A binder for this site on the Stage 0 sporulation protein A homolog from Eubacteriales had to cover exposed hydrophobic side chains, find partners for the backbone groups along a strand edge, and accommodate a rim of acidic and basic residues. All structures and effects described here were computed rather than measured, with each effect reflecting how a predicted interface was rated.

Target sequence: MNYIIADPDSQNSLELKKLLDGCEILDSQGMYPTFSAAEKDSLEHPPDIAFIRLGKAELNGLRLAVMIRERNPLSQVIFISSQKEDAVEAFEYEADGFLLMPFSQQTIGQLLRQAFGRKK

Starting 70-residue minibinder: SMSREEIERKIEEIEREILEVLGDEPAVISDPEKRRRVEELFDELQRYQRMLGDAFYIDIYIYRQRRRQQ

The predicted pose of the binder on its target:
């Protein structure tokens, strides 16, 4: 399964990627700090999973999620944020999941097991 | 102190309560009382997840599937 990370904070993207590298069935498609970079790749190669940062002015995560799902309605959208209150917007959008930073291996593992169960 | 099974059961109760507050309509943001209540439940959920050593996360897809089936 291919995934992207869209987050202006490159250290946060690297931290998440390190945790995801432990999963053999996931292949990183790219990490994108801007809307336009993520949009360009996602239009050509719609990912199976998109981890999208909320709460950053440099990246309109909700708009990116809409564009990805227009190309692939089966794409799983997982929002990530430093603010728990952003989960309300994730529910309203009908995302597939929400993760609060900082990430943990245990929590990522739980979320991925649930996501893979849906794909199987 | 609570066992892992008791903590997990409490987490499920909180998730069900979130479902009840949200109802069938996506009006949470436009209704300040619902938004405040959901945010309180998020805080409670995080507290129990921390007892299991988890960061805060929500599986929104399965949560919405349960909502549609009820």
């Amino acid at each position: 399964m291919n995934y992207i990370i869209a987050d202006p904070d490159s250290q946060n993207s690297l931290e998440l990627k390190k945790l995801l590298d432990g999963c053999e069935i996931l292949d990183s498609q790219g990490m994108y700090p801007t809307f336009s970079a993520a949009e360009k790749d996602s239009l050509e190669h719609p990912p199976d999973i998109a981890f999208i940062r909320l709460g950053k002015a440099e990246l309109n995560g909700l708009r990116l999620a809409v564009m990805i799902r227009e190309r692939n309605p089966l794409s799983q959208v997982i929002f990530i944020s430093s603010q728990k209150e952003d989960a309300v917007e994730a529910f309203e959008y009908e995302a597939d999941g929400f993760l609060l930073m900082p990430f943990s291996q245990q929590t990522i593992g739980q979320l991925l097991r649930q996501a893979f169960g849906r794909k199987k | 102190s609570m066992s892992r099974e008791e903590i997990e059961r409490k987490i499920e109760e909180i998730e069900r309560e979130i479902l009840e507050v949200l109802g069938d309509e996506p009006a949470v943001i436009s209704d300040p009382e619902k938004r405040r209540r959901v945010e309180e439940l998020f805080d409670e959920l995080q507290r129990y997840q921390r007892m299991l050593g988890d960061a805060f996360y929500i599986d929104i897809y399965i949560y919405r599937q349960r909502r549609r089936q009820q």

In the starting model, binder F56, I58, I60 and Y61 formed backbone hydrogen bonds along target L100, F98 and D96. Binder L22, F42, I58, I60 and Y63 gathered around target F91, while binder D43 and D59 made salt bridges with target K84 and R118. Each round made substitutions in the incumbent, the best binder up to that point. Below, residues numbered up to 70 belong to the binder, and all higher numbers refer to the target.

Round 1 tried F56W/Y63Q, which was predicted to be severely damaging. F56 had rested against target K84, F98 and L100, and Y63 against F91. The variant could not be placed reliably, so its contacts were unknown. An oversized indole or the loss of an aromatic neighbor for F91 could have been responsible. The starting design remained the incumbent.

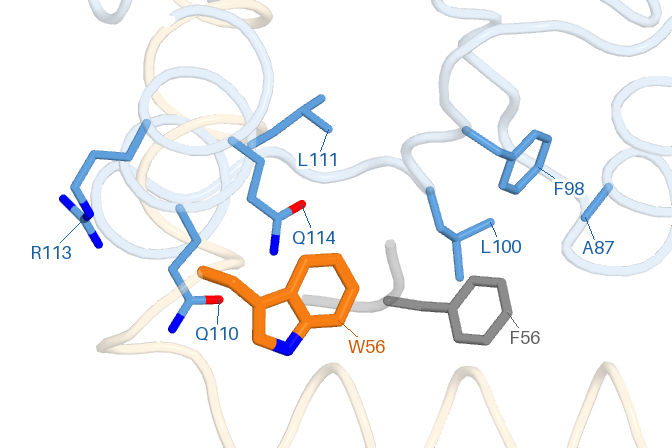
F56W laid onto the earlier design's pose, with the old side chain in gray, the new one in orange, and target residues including A87, F98 and L100 in blue. Only one of the repeated predictions is pictured each time, with dashes for its possible hydrogen bonds; the text goes by what most predictions agree on, which may be fewer bonds.

In round 2, D59T was predicted to be tolerated, with little net change. Threonine gave up the salt bridge to target R118 but touched L111 and hydrogen-bonded to Q114, which binder Y57 now also reached. These gains plausibly offset the lost charge pair. The substitution was not kept.

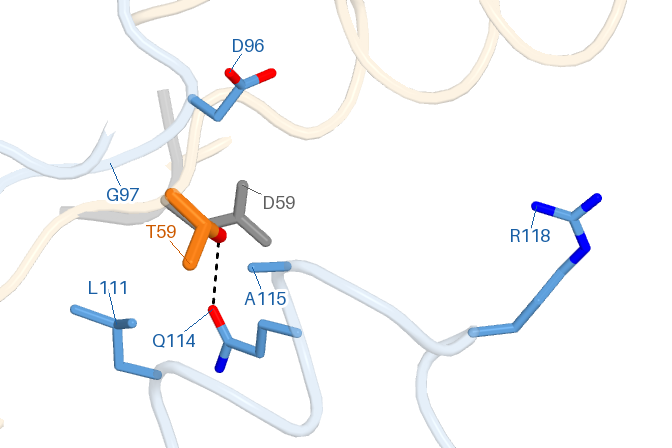
D59T near target L111, Q114 and R118.

Round 3 made I58M, and the prediction was that it was damaging. From the binder's short strand, isoleucine had contacted target F91 while its backbone paired with F98. No dependable pose emerged with methionine. A β-branched residue favors extended backbone geometry, so the more flexible chain may have supported this pairing less well.

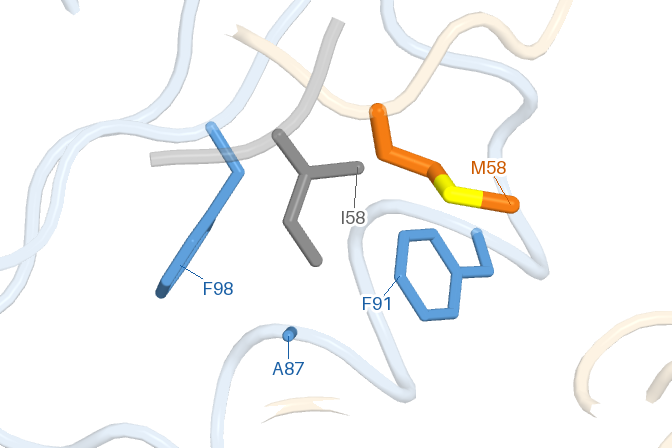
I58M beside target A87, F91 and F98.

F56V, in round 4, was predicted to be damaging. The phenyl ring had spanned target K84, F98 and L100, and the valine variant's position on the target was uncertain. Valine is hydrophobic but probably too short to fill the same space.

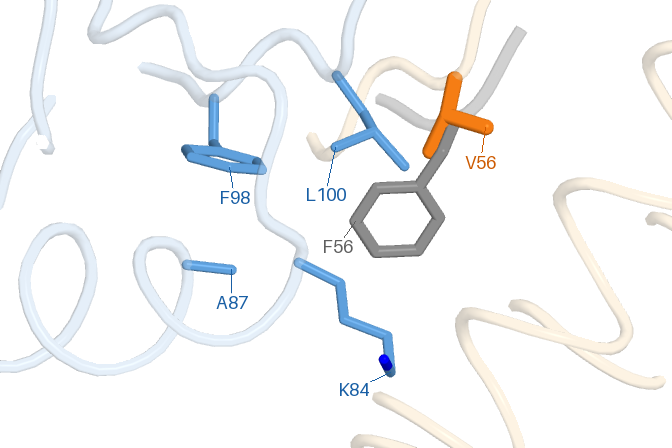
F56V among target K84, A87, F98 and L100.

Round 5 introduced A55S, predicted to be advantageous. This loop residue kept its packing and backbone hydrogen bond with target T107, and the new hydroxyl bonded to the backbone of P102. Satisfying a polar group with so little added bulk was a likely source of the gain. Elsewhere, binder R64 formed a salt bridge with D96 as Y61 stopped packing there. The variant became the incumbent.

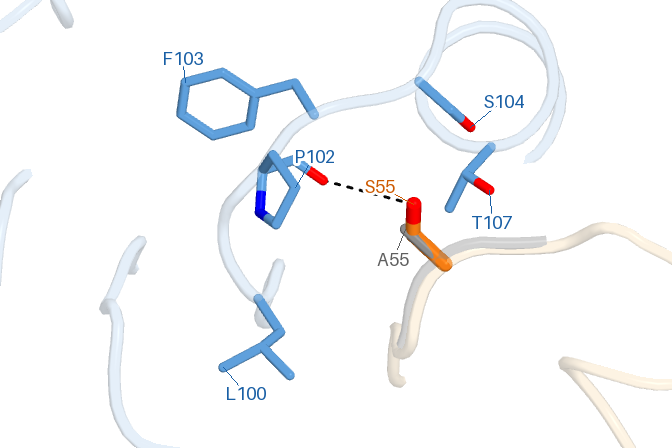
A55S next to target P102, S104 and T107.

For round 6, Y61P/Y63W was predicted to be tolerated, leaving the design about level. Proline, which has no amide hydrogen, lost the backbone bond to target D96 but lay against D96 and R118, while tryptophan maintained the contact with F91. D96 also lost its contacts with binder I60 and R64. This part of the third helix appeared adaptable, although neither substitution was adopted.

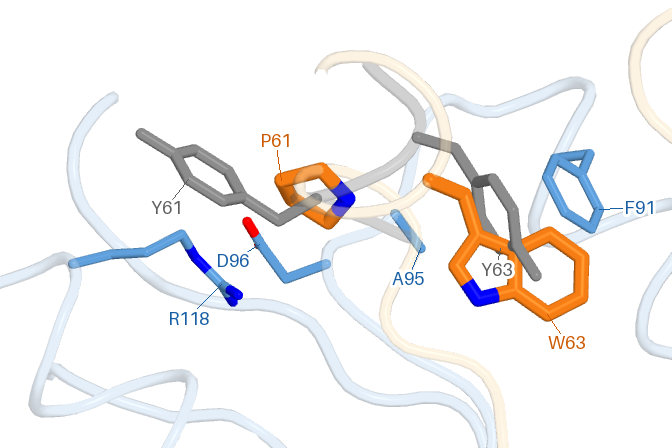
Y61P/Y63W with target F91, A95, D96 and R118.

Round 7 tested I29P, which came out as damaging in the prediction. Isoleucine had reached from a binder loop to target V88 and E92, whereas proline made no consistent contact, and binder I60 no longer packed against D96. In this version of the loop, proline seemed to remove useful packing without replacing it.

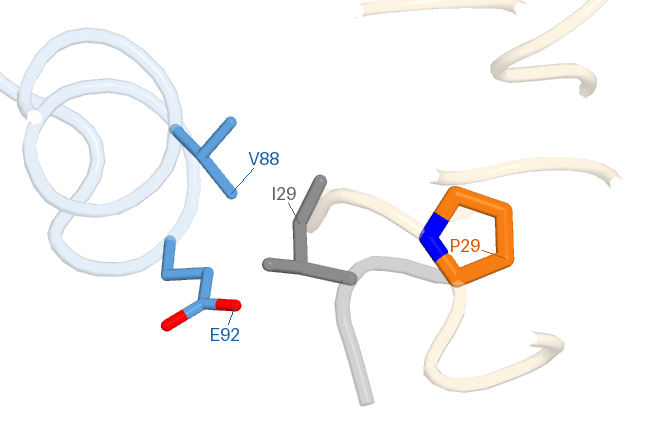
I29P opposite target V88 and E92.

Round 8 combined I29L/R35M/L52F/D54A and was predicted to be strongly damaging. I29 had contacted target V88 and E92, and D54 had hydrogen-bonded to Q106, while R35 and L52 only grazed the surface. Alanine could not supply the aspartate's side-chain bond, but with four substitutions and no trustworthy pose, the cause remained unresolved.

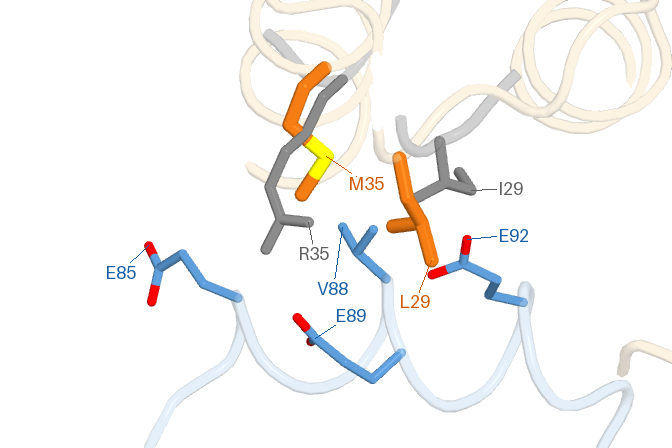
I29L/R35M superimposed on the earlier design's pose, near target E85, V88, E89 and E92.

In round 9, the prediction for F56M was severely damaging. The ring's contacts with target K84, F98 and L100 gave way to a complex too uncertain to interpret. Together with the valine result, this suggested that hydrophobicity alone was insufficient and that the flat, rigid shape of phenylalanine mattered.

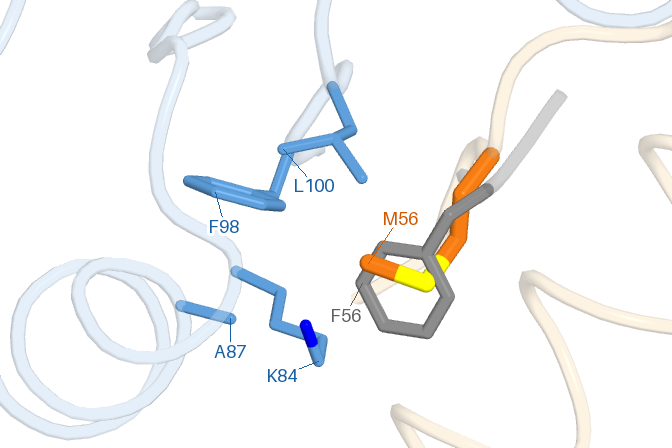
F56M surrounded by target K84, A87, F98 and L100.

G53P/S55A followed in round 10 and was predicted to be highly damaging. Returning to alanine removed the hydroxyl that bonded to target P102, while G53 had only brushed Q106. The variant had no reliable placement. Since alanine had been compatible with the starting pose, proline's restriction of the loop backbone was a reasonable suspect, though it was not tested alone.

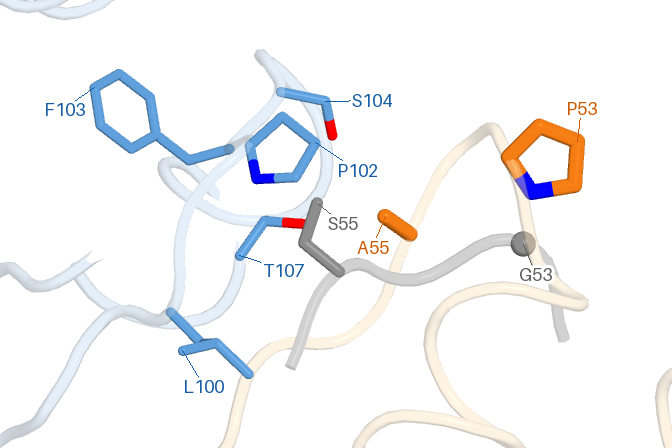
G53P/S55A by target L100, P102, S104 and T107.

Round 11 paired R35V/F56Q, a combination predicted to be severely damaging. R35 had made only glancing contact with target E85 and V88, whereas F56 had been seated against K84, F98 and L100. A polar amide would probably suit that largely nonpolar spot poorly, but the uncertain model offered no new contacts to check.

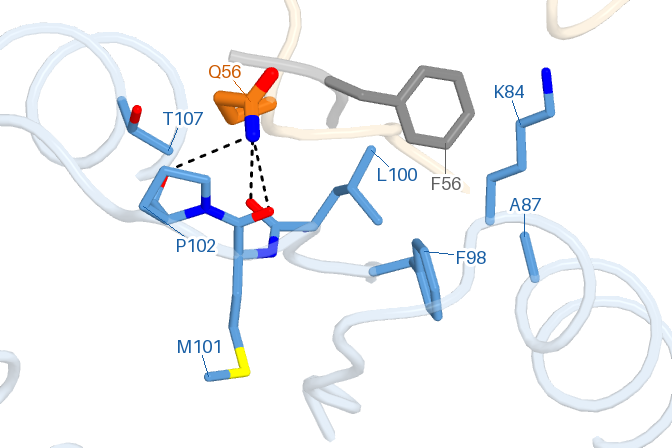
F56Q with target K84, A87, F98 and L100.

Round 12 brought S30K/I60V/I62E/Q69A, predicted to be advantageous. Valine preserved the packing on target A90, F91, A95, D96 and G97 and the backbone bond to D96. K30 just reached E92, and positions 62 and 69 had no steady contact before or after. Elsewhere, binder D54 gained a hydrogen bond to T107, and F56 gained contact with A87. The binder may have settled more closely, but no single substitution could be credited. All four entered the incumbent.

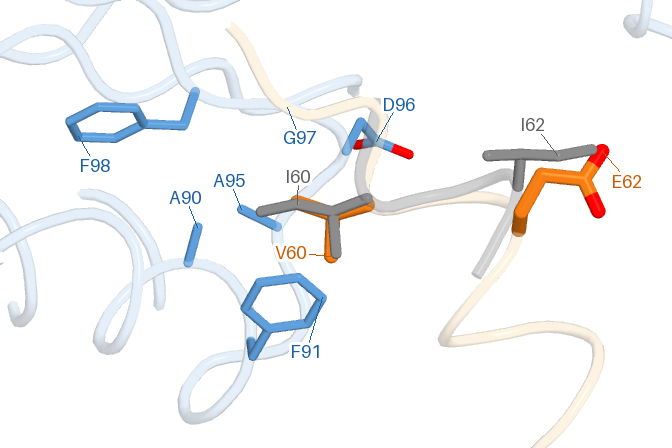
I60V/I62E with target A90, F91, A95, D96 and G97.

In round 13, Q46D/G53H/I58L/V60A was predicted to be heavily damaging. Q46 had hydrogen-bonded to target K84, G53 had skimmed Q106, and I58 and V60 had combined backbone pairing with packing on F91. No credible pose was obtained. Removing two β-branched residues from the paired segment may have loosened it, although the other substitutions could also have contributed.

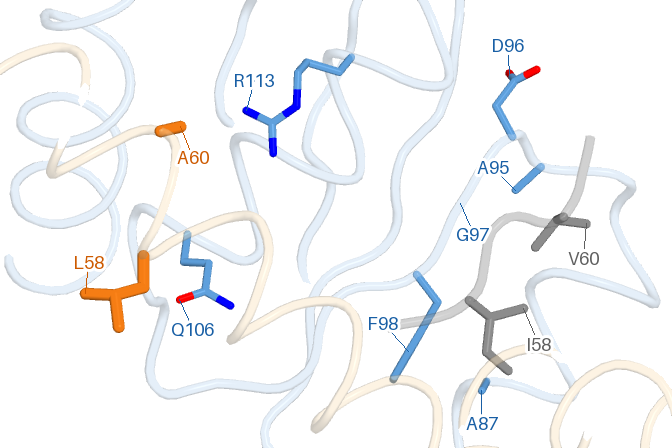
I58L/V60A laid onto the earlier design's pose, with target residues including A95, D96, G97 and F98.

Round 14 made V38L/S55N, and this was predicted to be advantageous. Asparagine hydrogen-bonded to the backbones of target L100 and P102 and kept the backbone bond to T107, the only steady partner of serine in the preceding incumbent. In the second helix, position 38 went from slight contact with V88 to no steady contact, and binder I18 lost its packing on F91. The new bonds offered one explanation, and altered packing within the binder another. Both substitutions were carried forward.

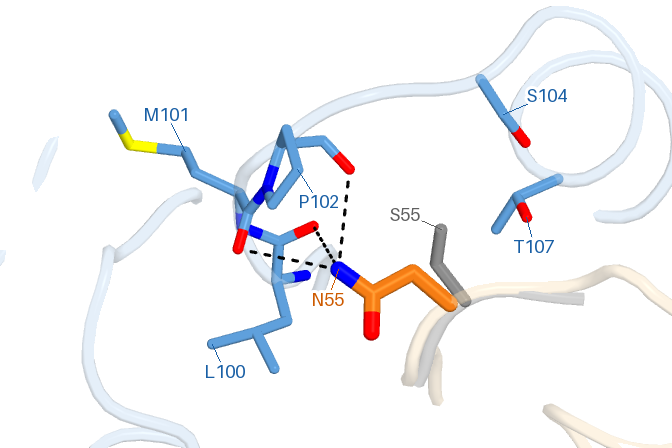
S55N alongside target L100, M101, P102 and T107.

P26A/F56R/D59G/Y63L, in round 15, was predicted to be severely damaging. It put a charge where F56 had met target F98 and L100, removed the carboxylate paired with R118, and replaced an aromatic ring beside F91. P26 had been only marginally in contact. The resulting pose was unreliable, and these effects could not be separated.

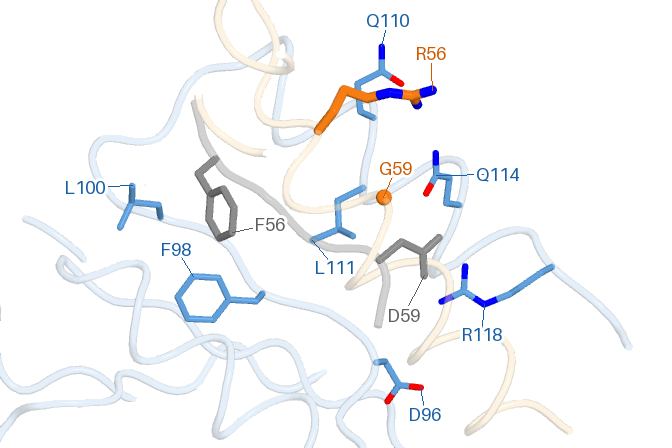
F56R/D59G overlaid on the earlier design's pose, with target F98, L100, Q114 and R118.

Round 16 tested E39L, which was predicted to be advantageous. Both side chains lay against target E85 from the second helix, but leucine did so without a negative charge. Binder D43 also ceased to sit close to E85. Relief of repulsion between carboxylates was the likely reason, with leucine still able to cover the glutamate's methylene groups. L39 joined the incumbent.

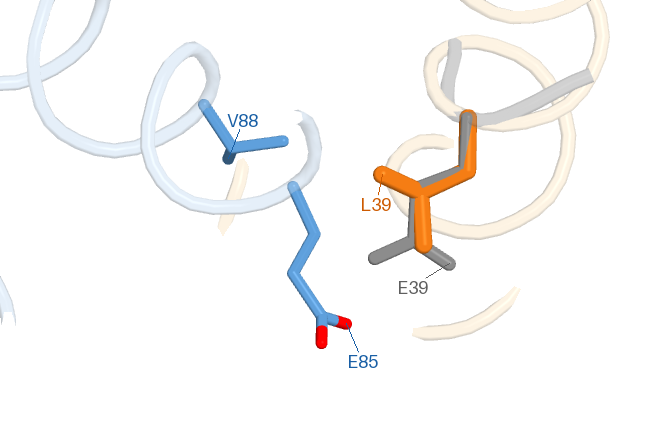
E39L facing target E85 and V88.

In round 17, N55S was predicted to be tolerated, with essentially no change. Serine bonded to target P102 and T107 and packed against T107, but the bond to L100 disappeared, as did the contact of binder F56 with A87. Either small polar residue appeared adequate, which cautioned against crediting round 14 to asparagine alone. The incumbent kept N55.

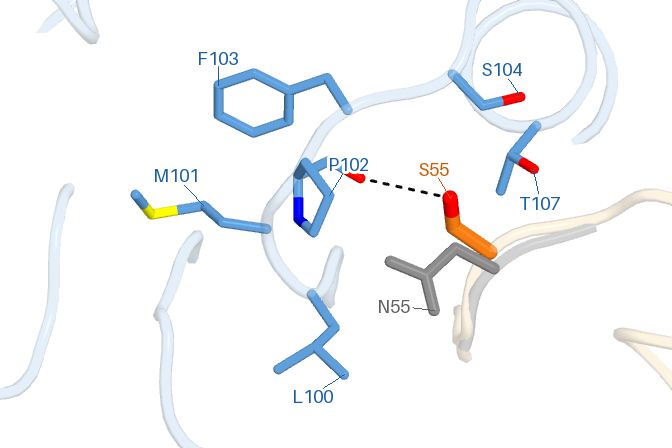
N55S near target L100, P102, S104 and T107.

Round 18 tried V28R/I29P, predicted to be advantageous. Position 28 had no steady target contact with either side chain. Proline exchanged isoleucine's contact with target V88 for one with F91 and retained E92, while binder K30 gained a salt bridge to E89 and packing on E92. The contrast with round 7 suggested that proline's effect depended on its surroundings, which now included R28 and K30. The pair was adopted.

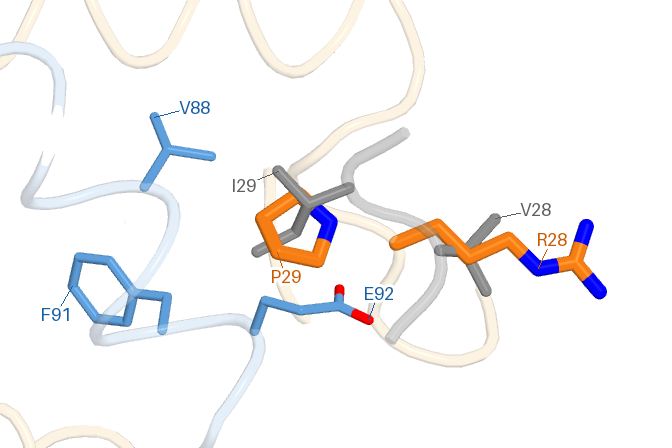
V28R/I29P with target V88, F91 and E92.

In round 19, F56L/R64L was predicted to be damaging. L56 kept contact with target K84 and L100, including the backbone bond, but no longer reached A87 or F98. L64 still touched E94 but lost the salt bridge to D96 and the hydrogen bonds to the E94 and A95 backbones. Binder P29 also left F91, and K30 left E89 and E92. New contacts from binder I58 to F98 and R68 to E94 apparently did not compensate, and both substitutions were discarded.

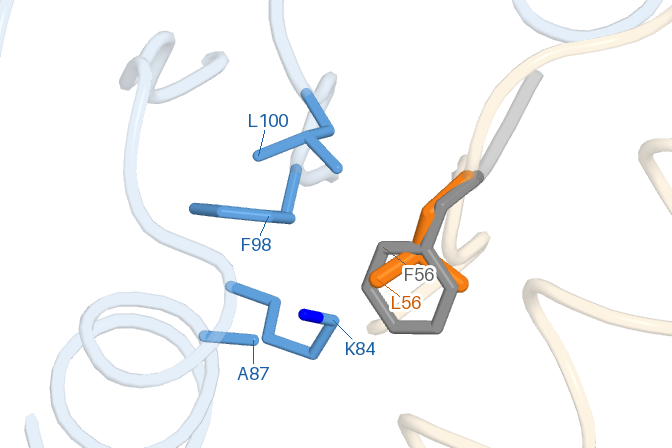
F56L amid target K84, A87, F98 and L100.

The best design overall was the incumbent from round 18. It carried V28R/I29P/S30K/V38L/E39L/A55N/I60V/I62E/Q69A, a set predicted to be strongly advantageous relative to the start, and its interface was modelled with confidence.

Final sequence: SMSREEIERKIEEIEREILEVLGDEPARPKDPEKRRRLLELFDELQRYQRMLGDNFYIDVYEYRQRRRAQ

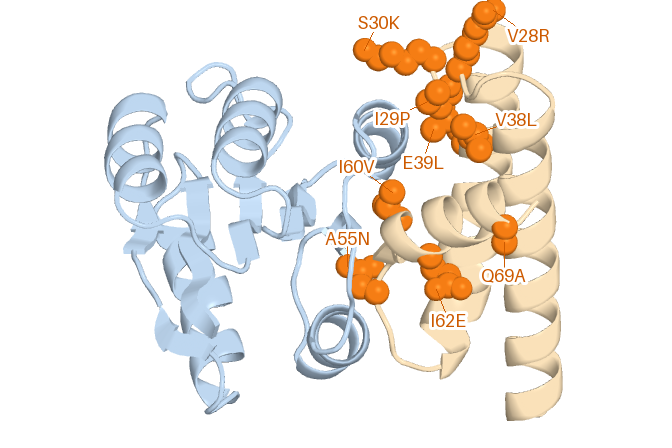
The whole final complex, with the target in pale blue, the binder in pale orange, and side chains that differ from the start as orange spheres.

The predictions favored a binder that paired its backbone with target D96, F98 and L100 and enclosed F91 in hydrophobic side chains. Along the paired segment, they favored phenylalanine at binder position 56, isoleucine at 58, and valine or isoleucine at 60. Serine or asparagine at 55 suited the target backbone around P102, and leucine at 39 was preferred to an acid opposite E85. At the rim, the best model matched binder K30, D43, D59 and R64 with target E89, K84, R118 and D96, although threonine was tolerated at 59, as was Y61P/Y63W nearby.

Above all, the predictions argued against replacing F56: valine and methionine were damaging alone, as was every combination that removed the phenylalanine. They also disfavored methionine at 58 and both combinations that replaced G53. Proline at 29 was favored only alongside R28 in a later design that already had K30, so it was no general substitute for isoleucine.